# Nanobody variants against a Planctomycetota luciferase domain-containing protein

A tryptophan on a helix is the most distinctive residue of the site examined here, with a broad indole ring that offers both a greasy face and a hydrogen-bond donor. The site also includes leucines, charged side chains and a second tryptophan in a loop. The target was a luciferase domain-containing protein from a Planctomycetota bacterium, possibly just one domain of it, and the binder was a 124-residue nanobody.

Target sequence: MSLRAEFERRLLAWPGVSLRPSRFGGEVGFWVGEREFAHFHAGNEVDLRLTRAVVRRLRGELRADPRVEISSGGDWVAVRFPRSKSFERALELAWQAYAAHR

Starting nanobody: QVQLQESGGGLVQAGGSLRLSCAASEHPETFAGLGWFRQAPGKEREFVAAINLIDDSTYYADSVKGRFTISRDNAKRTQYLQMSSLKPEDTAVYYCAASYLPSDVRNPKEYKYWGQGTQVTVSS

All structures were computer models, and effects on binding were predicted from them rather than measured. Residues were numbered sequentially along each chain, without an antibody numbering scheme. Each variant was built on and compared with the template, meaning the best design up to that point. The first template was the starting nanobody, which had no reliably modelled position on the target.

## 1. F31Y

F31Y, in the binder's CDR1, was predicted to weaken binding. The replacement kept the aromatic ring and added a hydroxyl, making its tip more polar. Neither template nor variant docked convincingly, so no contact could explain the difference. Phe31 stayed.

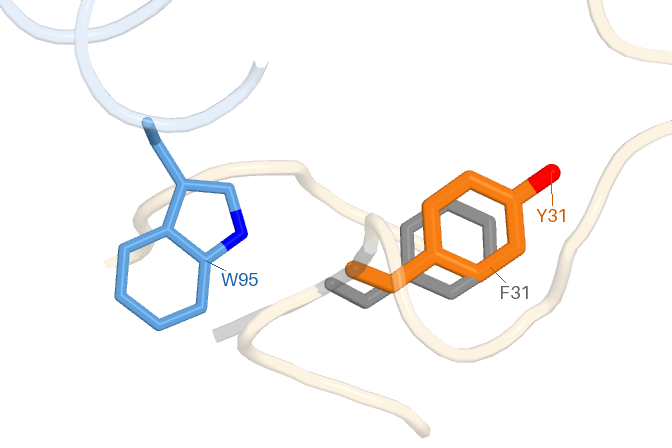
F31Y near the target's Trp95, with the old side chain gray, the new one orange and target residues blue. Dashes in these pictures mark polar contacts in a single prediction; the text follows the consensus of the predictions, so the two can differ.

## 2. E29Y, A32K, I54L

Combining E29Y and A32K in CDR1 with I54L in CDR2 gave a predicted loss. An acid became an aromatic residue, a methyl group became a long cation, and the branch in a hydrophobic side chain moved away from the backbone. The binder's placement remained uncertain, and the loss could not be assigned to any one replacement. None was kept.

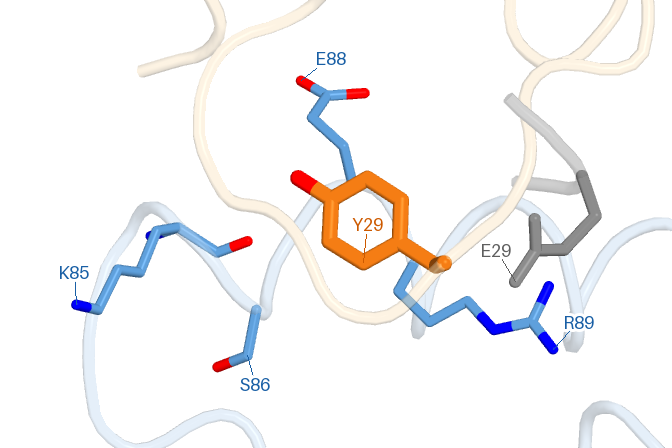
E29Y with the target's Lys85, Ser86, Glu88 and Arg89, the old binder superposed on the new pose.

## 3. T30I

With T30I in CDR1, predicted binding was essentially unchanged. Isoleucine preserved threonine's branching while trading its hydroxyl for more hydrocarbon. No dependable interface emerged, and the template retained Thr30.

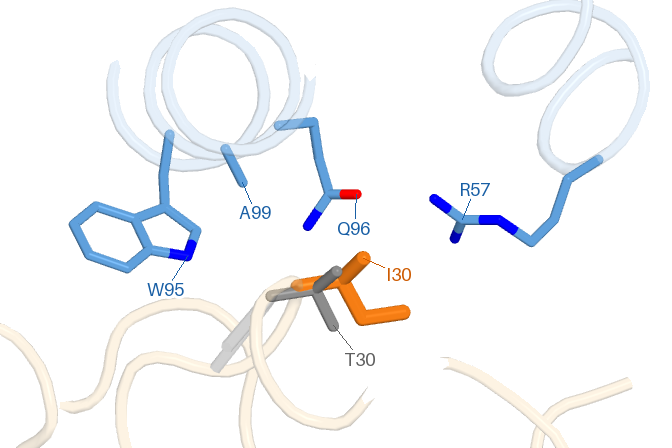
T30I beside the target's Arg57, Trp95, Gln96 and Ala99.

## 4. L101N

The CDR3 replacement L101N was predicted to weaken binding. It put a polar amide in place of a hydrophobic side chain of similar size. Losing nonpolar surface may have mattered, but without a trustworthy pose that was only an inference from chemistry. Leu101 was retained.

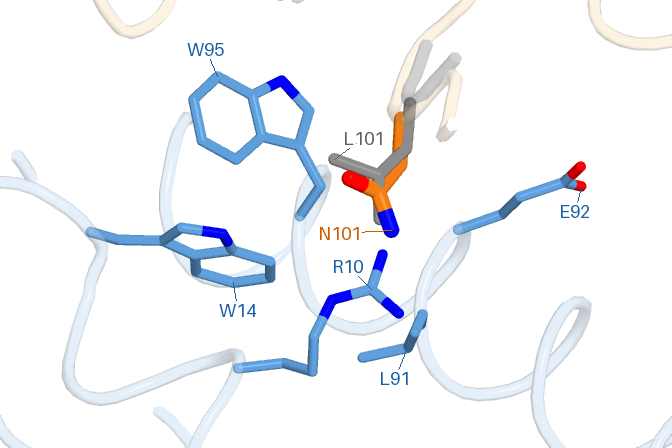
L101N with Arg10, Trp14, Leu91, Glu92 and Trp95 of the target.

## 5. A32P

A predicted loss followed A32P in CDR1. Proline restricts the backbone and removes its amide hydrogen, either of which can disturb a loop. The models placed neither binder well enough to show a cause, and Ala32 remained.

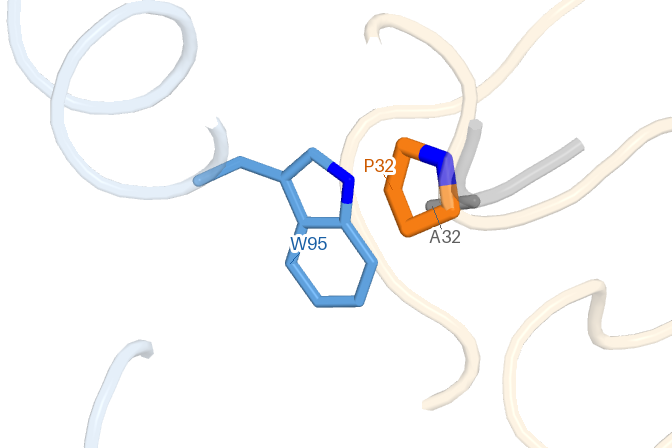
A32P near the target's Trp95.

## 6. E29R, F31I, Y100F

E29R and F31I in CDR1, together with Y100F in CDR3, were predicted to weaken binding. They reversed a charge, exchanged a flat ring for a branched aliphatic group and removed a phenolic hydroxyl. The docking stayed unresolved and the individual effects could not be separated. The template was left alone.

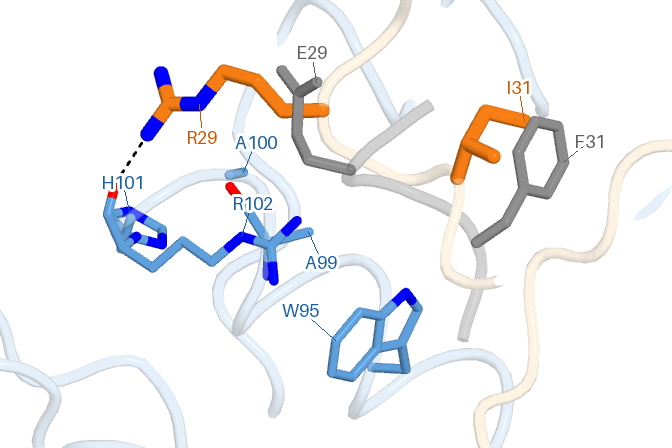
E29R and F31I with the target's Trp95, Ala99, Ala100, His101 and Arg102.

## 7. E29D, T30P, I54F

The variant carrying E29D, T30P and I54F showed a predicted loss. In CDR1 the acid was shortened and its neighbor made rigid, while CDR2 received an aromatic ring. There were no reliable contacts to interpret, and all three replacements were dropped.

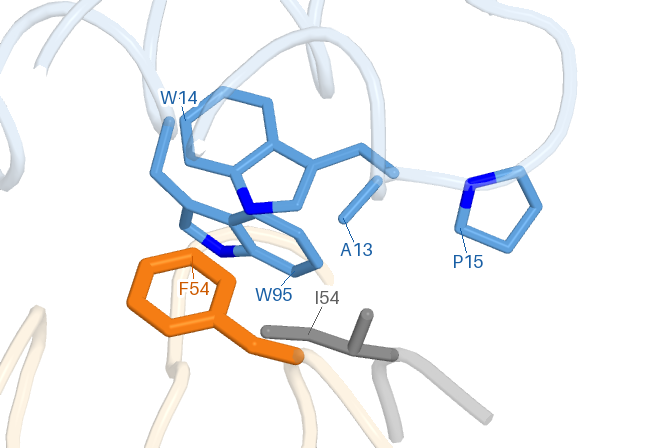
I54F alongside the target's Ala13, Trp14, Pro15 and Trp95.

## 8. E26F

E26F, at the start of CDR1, was predicted to weaken binding. A negative charge gave way to a large hydrophobic ring. With the complex still poorly defined, the reason was unclear, and Glu26 stayed.

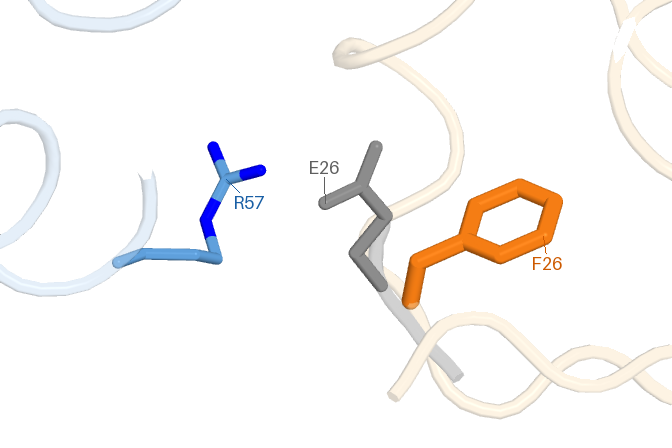
E26F near the target's Arg57.

## 9. E29L, F31I, Y100F

Joining E29L to F31I and Y100F produced a predicted loss, again without a credible pose. This was variant 6 with leucine instead of arginine at binder position 29. The shared pair might have contributed to both losses, but both variants also lacked Glu29, so the cause stayed open. The starting nanobody remained the template.

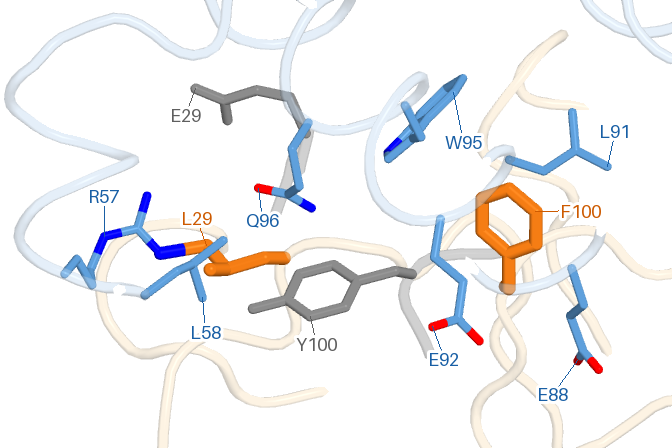
Y100F and E29L with the target's Arg57, Leu58, Glu88, Leu91, Glu92, Trp95 and Gln96.

## 10. I54M

I54M in CDR2 was predicted to strengthen binding greatly. Where the isoleucine design had no settled position, this one had a defined interface. The binder's Met54 nestled against the target's Trp14, Leu91, Glu92 and Trp95, and made a backbone hydrogen bond with Trp14.

Methionine is unbranched and flexible, and its polarizable sulfur sits well against aromatic rings. It probably adapted to the space by the two tryptophans in a way that isoleucine, branched next to the backbone, could not. This variant became the template.

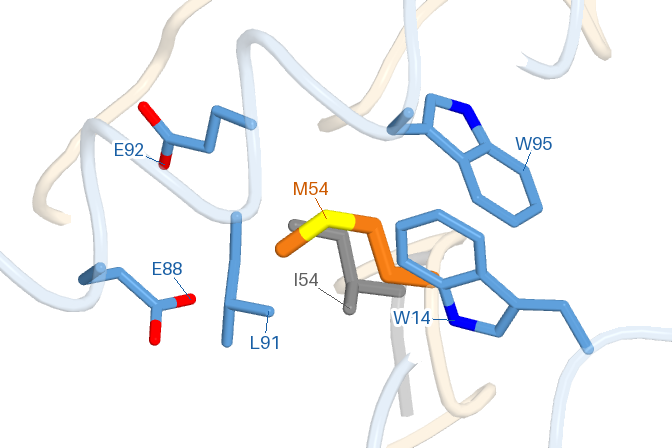
I54M among the target's Trp14, Glu88, Leu91, Glu92 and Trp95, the old binder superposed on the new pose.

## 11. M54F

M54F brought a large predicted loss. Methionine's hydrogen bond with the target's Trp14 and its packing against Trp14, Leu91, Glu92 and Trp95 gave way to a complex that could no longer be placed with confidence.

Hydrophobicity alone was apparently not enough, and a wide, rigid ring may not have fitted where a pliable chain did. The phenylalanine of variant 7 and the leucine of variant 2 had also yielded no clear pose, although other replacements accompanied them. Met54 was kept.

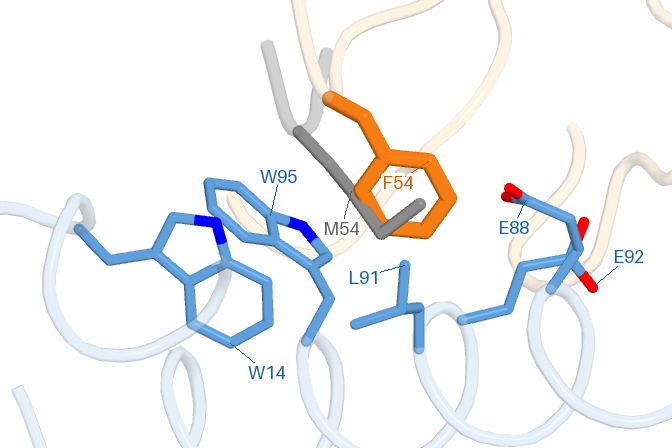
M54F with the target's Trp14, Glu88, Leu91, Glu92 and Trp95.

## 12. T30A

Trimming CDR1 with T30A gave a predicted gain. The binder's Thr30 had rested against the target's Ala99 and formed a backbone hydrogen bond with Gln96. Alanine kept the bond and gave up the Ala99 contact.

This suggested that the threonine side chain was dispensable here, though the contacts did not explain why removing it helped. Ala30 joined Met54 in the template.

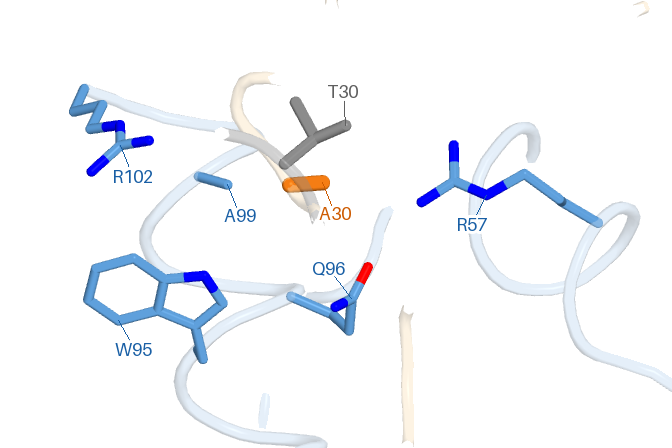
T30A with the target's Arg57, Trp95, Gln96, Ala99 and Arg102.

## 13. E29N

E29N made no appreciable difference to predicted binding. Both glutamate and the shorter, neutral asparagine formed a backbone hydrogen bond with the target's Arg102. An acid near an arginine might suggest a salt bridge, but the modelled link involved the main chain, which probably explained why the charge could be spared. The template kept Glu29.

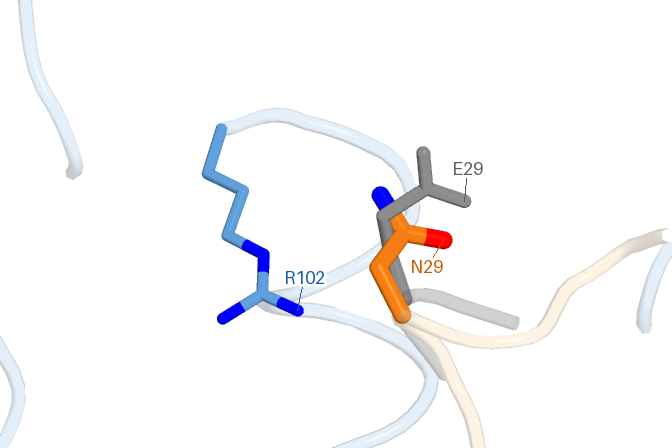
E29N next to the target's Arg102.

## 14. L53N

L53N in CDR2 was predicted to weaken binding sharply. The binder's Leu53 had only grazed the target's Trp95. In the variant, the nanobody shifted and Asn53 made a backbone hydrogen bond with the target's Arg102.

The move cost the backbone hydrogen bonds from the binder's Ala30, Phe31 and Met54 to the target's Gln96, Trp95 and Trp14, respectively. In exchange, Met54 met the target's Pro15, Tyr100 gained a hydrogen bond to Gln96, and Leu101 leaned on Trp14. The new arrangement seemed a poor substitute for the old, so the loss may have reflected the displacement more than asparagine's own contact. The template did not change.

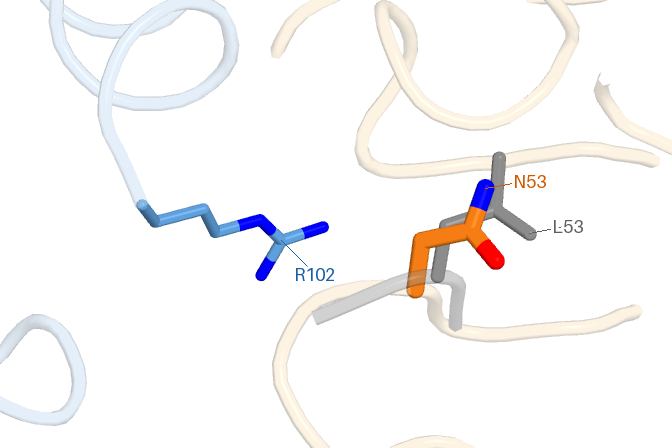
L53N and the target's Arg102, the old binder superposed on the new pose.

## 15. A30T, L53N, E110K

Together, A30T, L53N and the CDR3 charge reversal E110K were predicted to strengthen binding. The restored Thr30 kept the backbone hydrogen bond with the target's Gln96. Asn53 now lay against the target's Trp95, which leucine had only brushed, and an amide can sit favorably on an indole ring. Neither glutamate nor lysine at binder position 110 touched the target consistently. Within CDR1, the backbone hydrogen bond with Trp95 passed from Phe31 to Glu29.

L53N alone had been a large predicted loss, and A30T undid an earlier predicted gain, so the result evidently depended on context. Lys110 might have acted through overall charge or loop shape, but no variant isolated it. All three replacements went into the template.

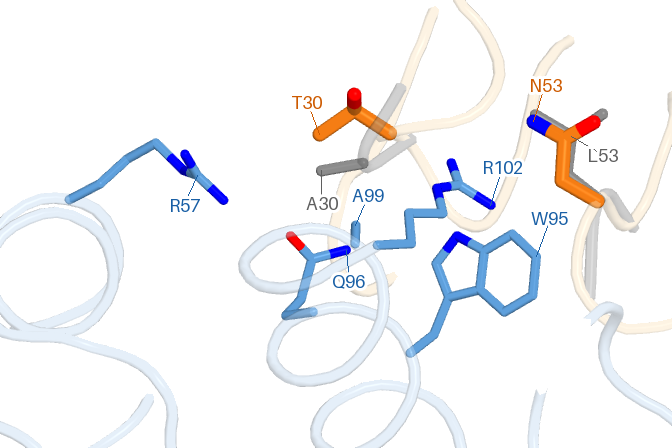
A30T and L53N with the target's Arg57, Trp95, Gln96, Ala99 and Arg102.

## 16. Y100A

Y100A in CDR3 caused a large predicted loss. The binder's Tyr100 had lain against the target's Arg57, Leu58 and Gln96, with a backbone hydrogen bond to Gln96. Alanine touched only Glu92, and the nanobody moved.

The binder's Glu26 picked up packing and a salt bridge with the target's Arg57, and Thr30 gained a backbone hydrogen bond with Trp95. However, Glu29 and Asn53 lost their contacts with Trp95, and Met54 lost its hydrogen bond with Trp14. The tyrosine ring, broad enough to cover leucine and the aliphatic parts of polar side chains, probably braced the whole pose. Tyr100 was retained.

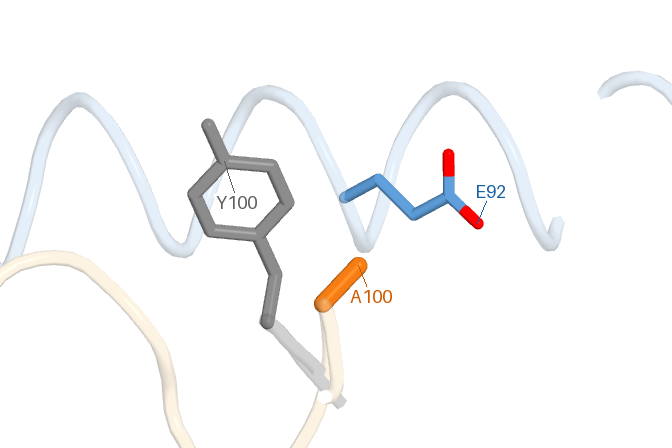
Y100A and the target's Glu92, the old binder superposed on the new pose.

## What the target wanted from a binder

The best design overall was variant 15, which differed from the start by L53N, I54M and E110K. It had a confidently modelled interface and was predicted to bind far more strongly than the starting nanobody.

Final nanobody: QVQLQESGGGLVQAGGSLRLSCAASEHPETFAGLGWFRQAPGKEREFVAAINNMDDSTYYADSVKGRFTISRDNAKRTQYLQMSSLKPEDTAVYYCAASYLPSDVRNPKKYKYWGQGTQVTVSS

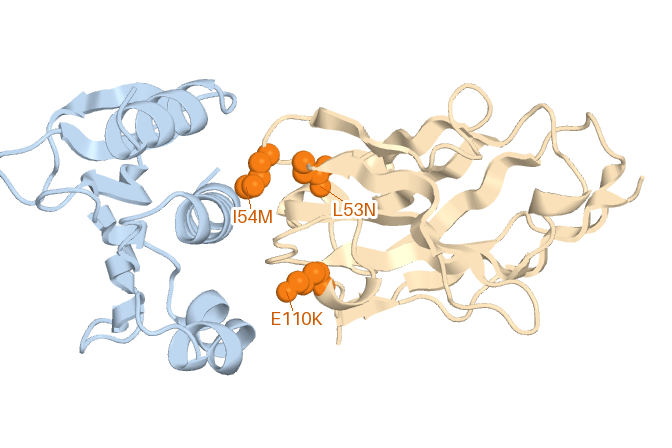
The whole final complex, with the target pale blue, the binder pale orange and side chains that differ from the start as orange spheres.

The predictions favored a flexible, unbranched hydrophobic side chain at binder position 54, where methionine met the target's Trp14, Leu91, Glu92 and Trp95. They also favored a large ring at position 100, with tyrosine covering the target's Arg57, Leu58 and Gln96. Next to it, the binder's Leu101 supplied nonpolar surface against the target's Leu58, Glu61, Arg89, Glu92 and Leu93, and the binder's Pro102 rested on Glu92.

Polar contacts completed the modelled interface. The binder's Asp55 and Lys112 formed salt bridges with the target's Arg10 and Glu61, respectively, and Ser103 hydrogen-bonded to Arg89 and, through backbone, to Glu92. None of these binder residues was varied. CDR1 positions 29 and 30 worked through backbone hydrogen bonds with the target's Trp95, Gln96 and Arg102, tolerating glutamate or asparagine at 29 and threonine or alanine at 30.

The predictions argued most clearly against isoleucine or phenylalanine at binder position 54 and against cutting Tyr100 back to alanine. F31Y, L101N, A32P and E26F were also disfavored, though only before a reliable pose existed. Asparagine at position 53 was favored only in the company of Thr30 and Lys110, and fared badly when introduced alone.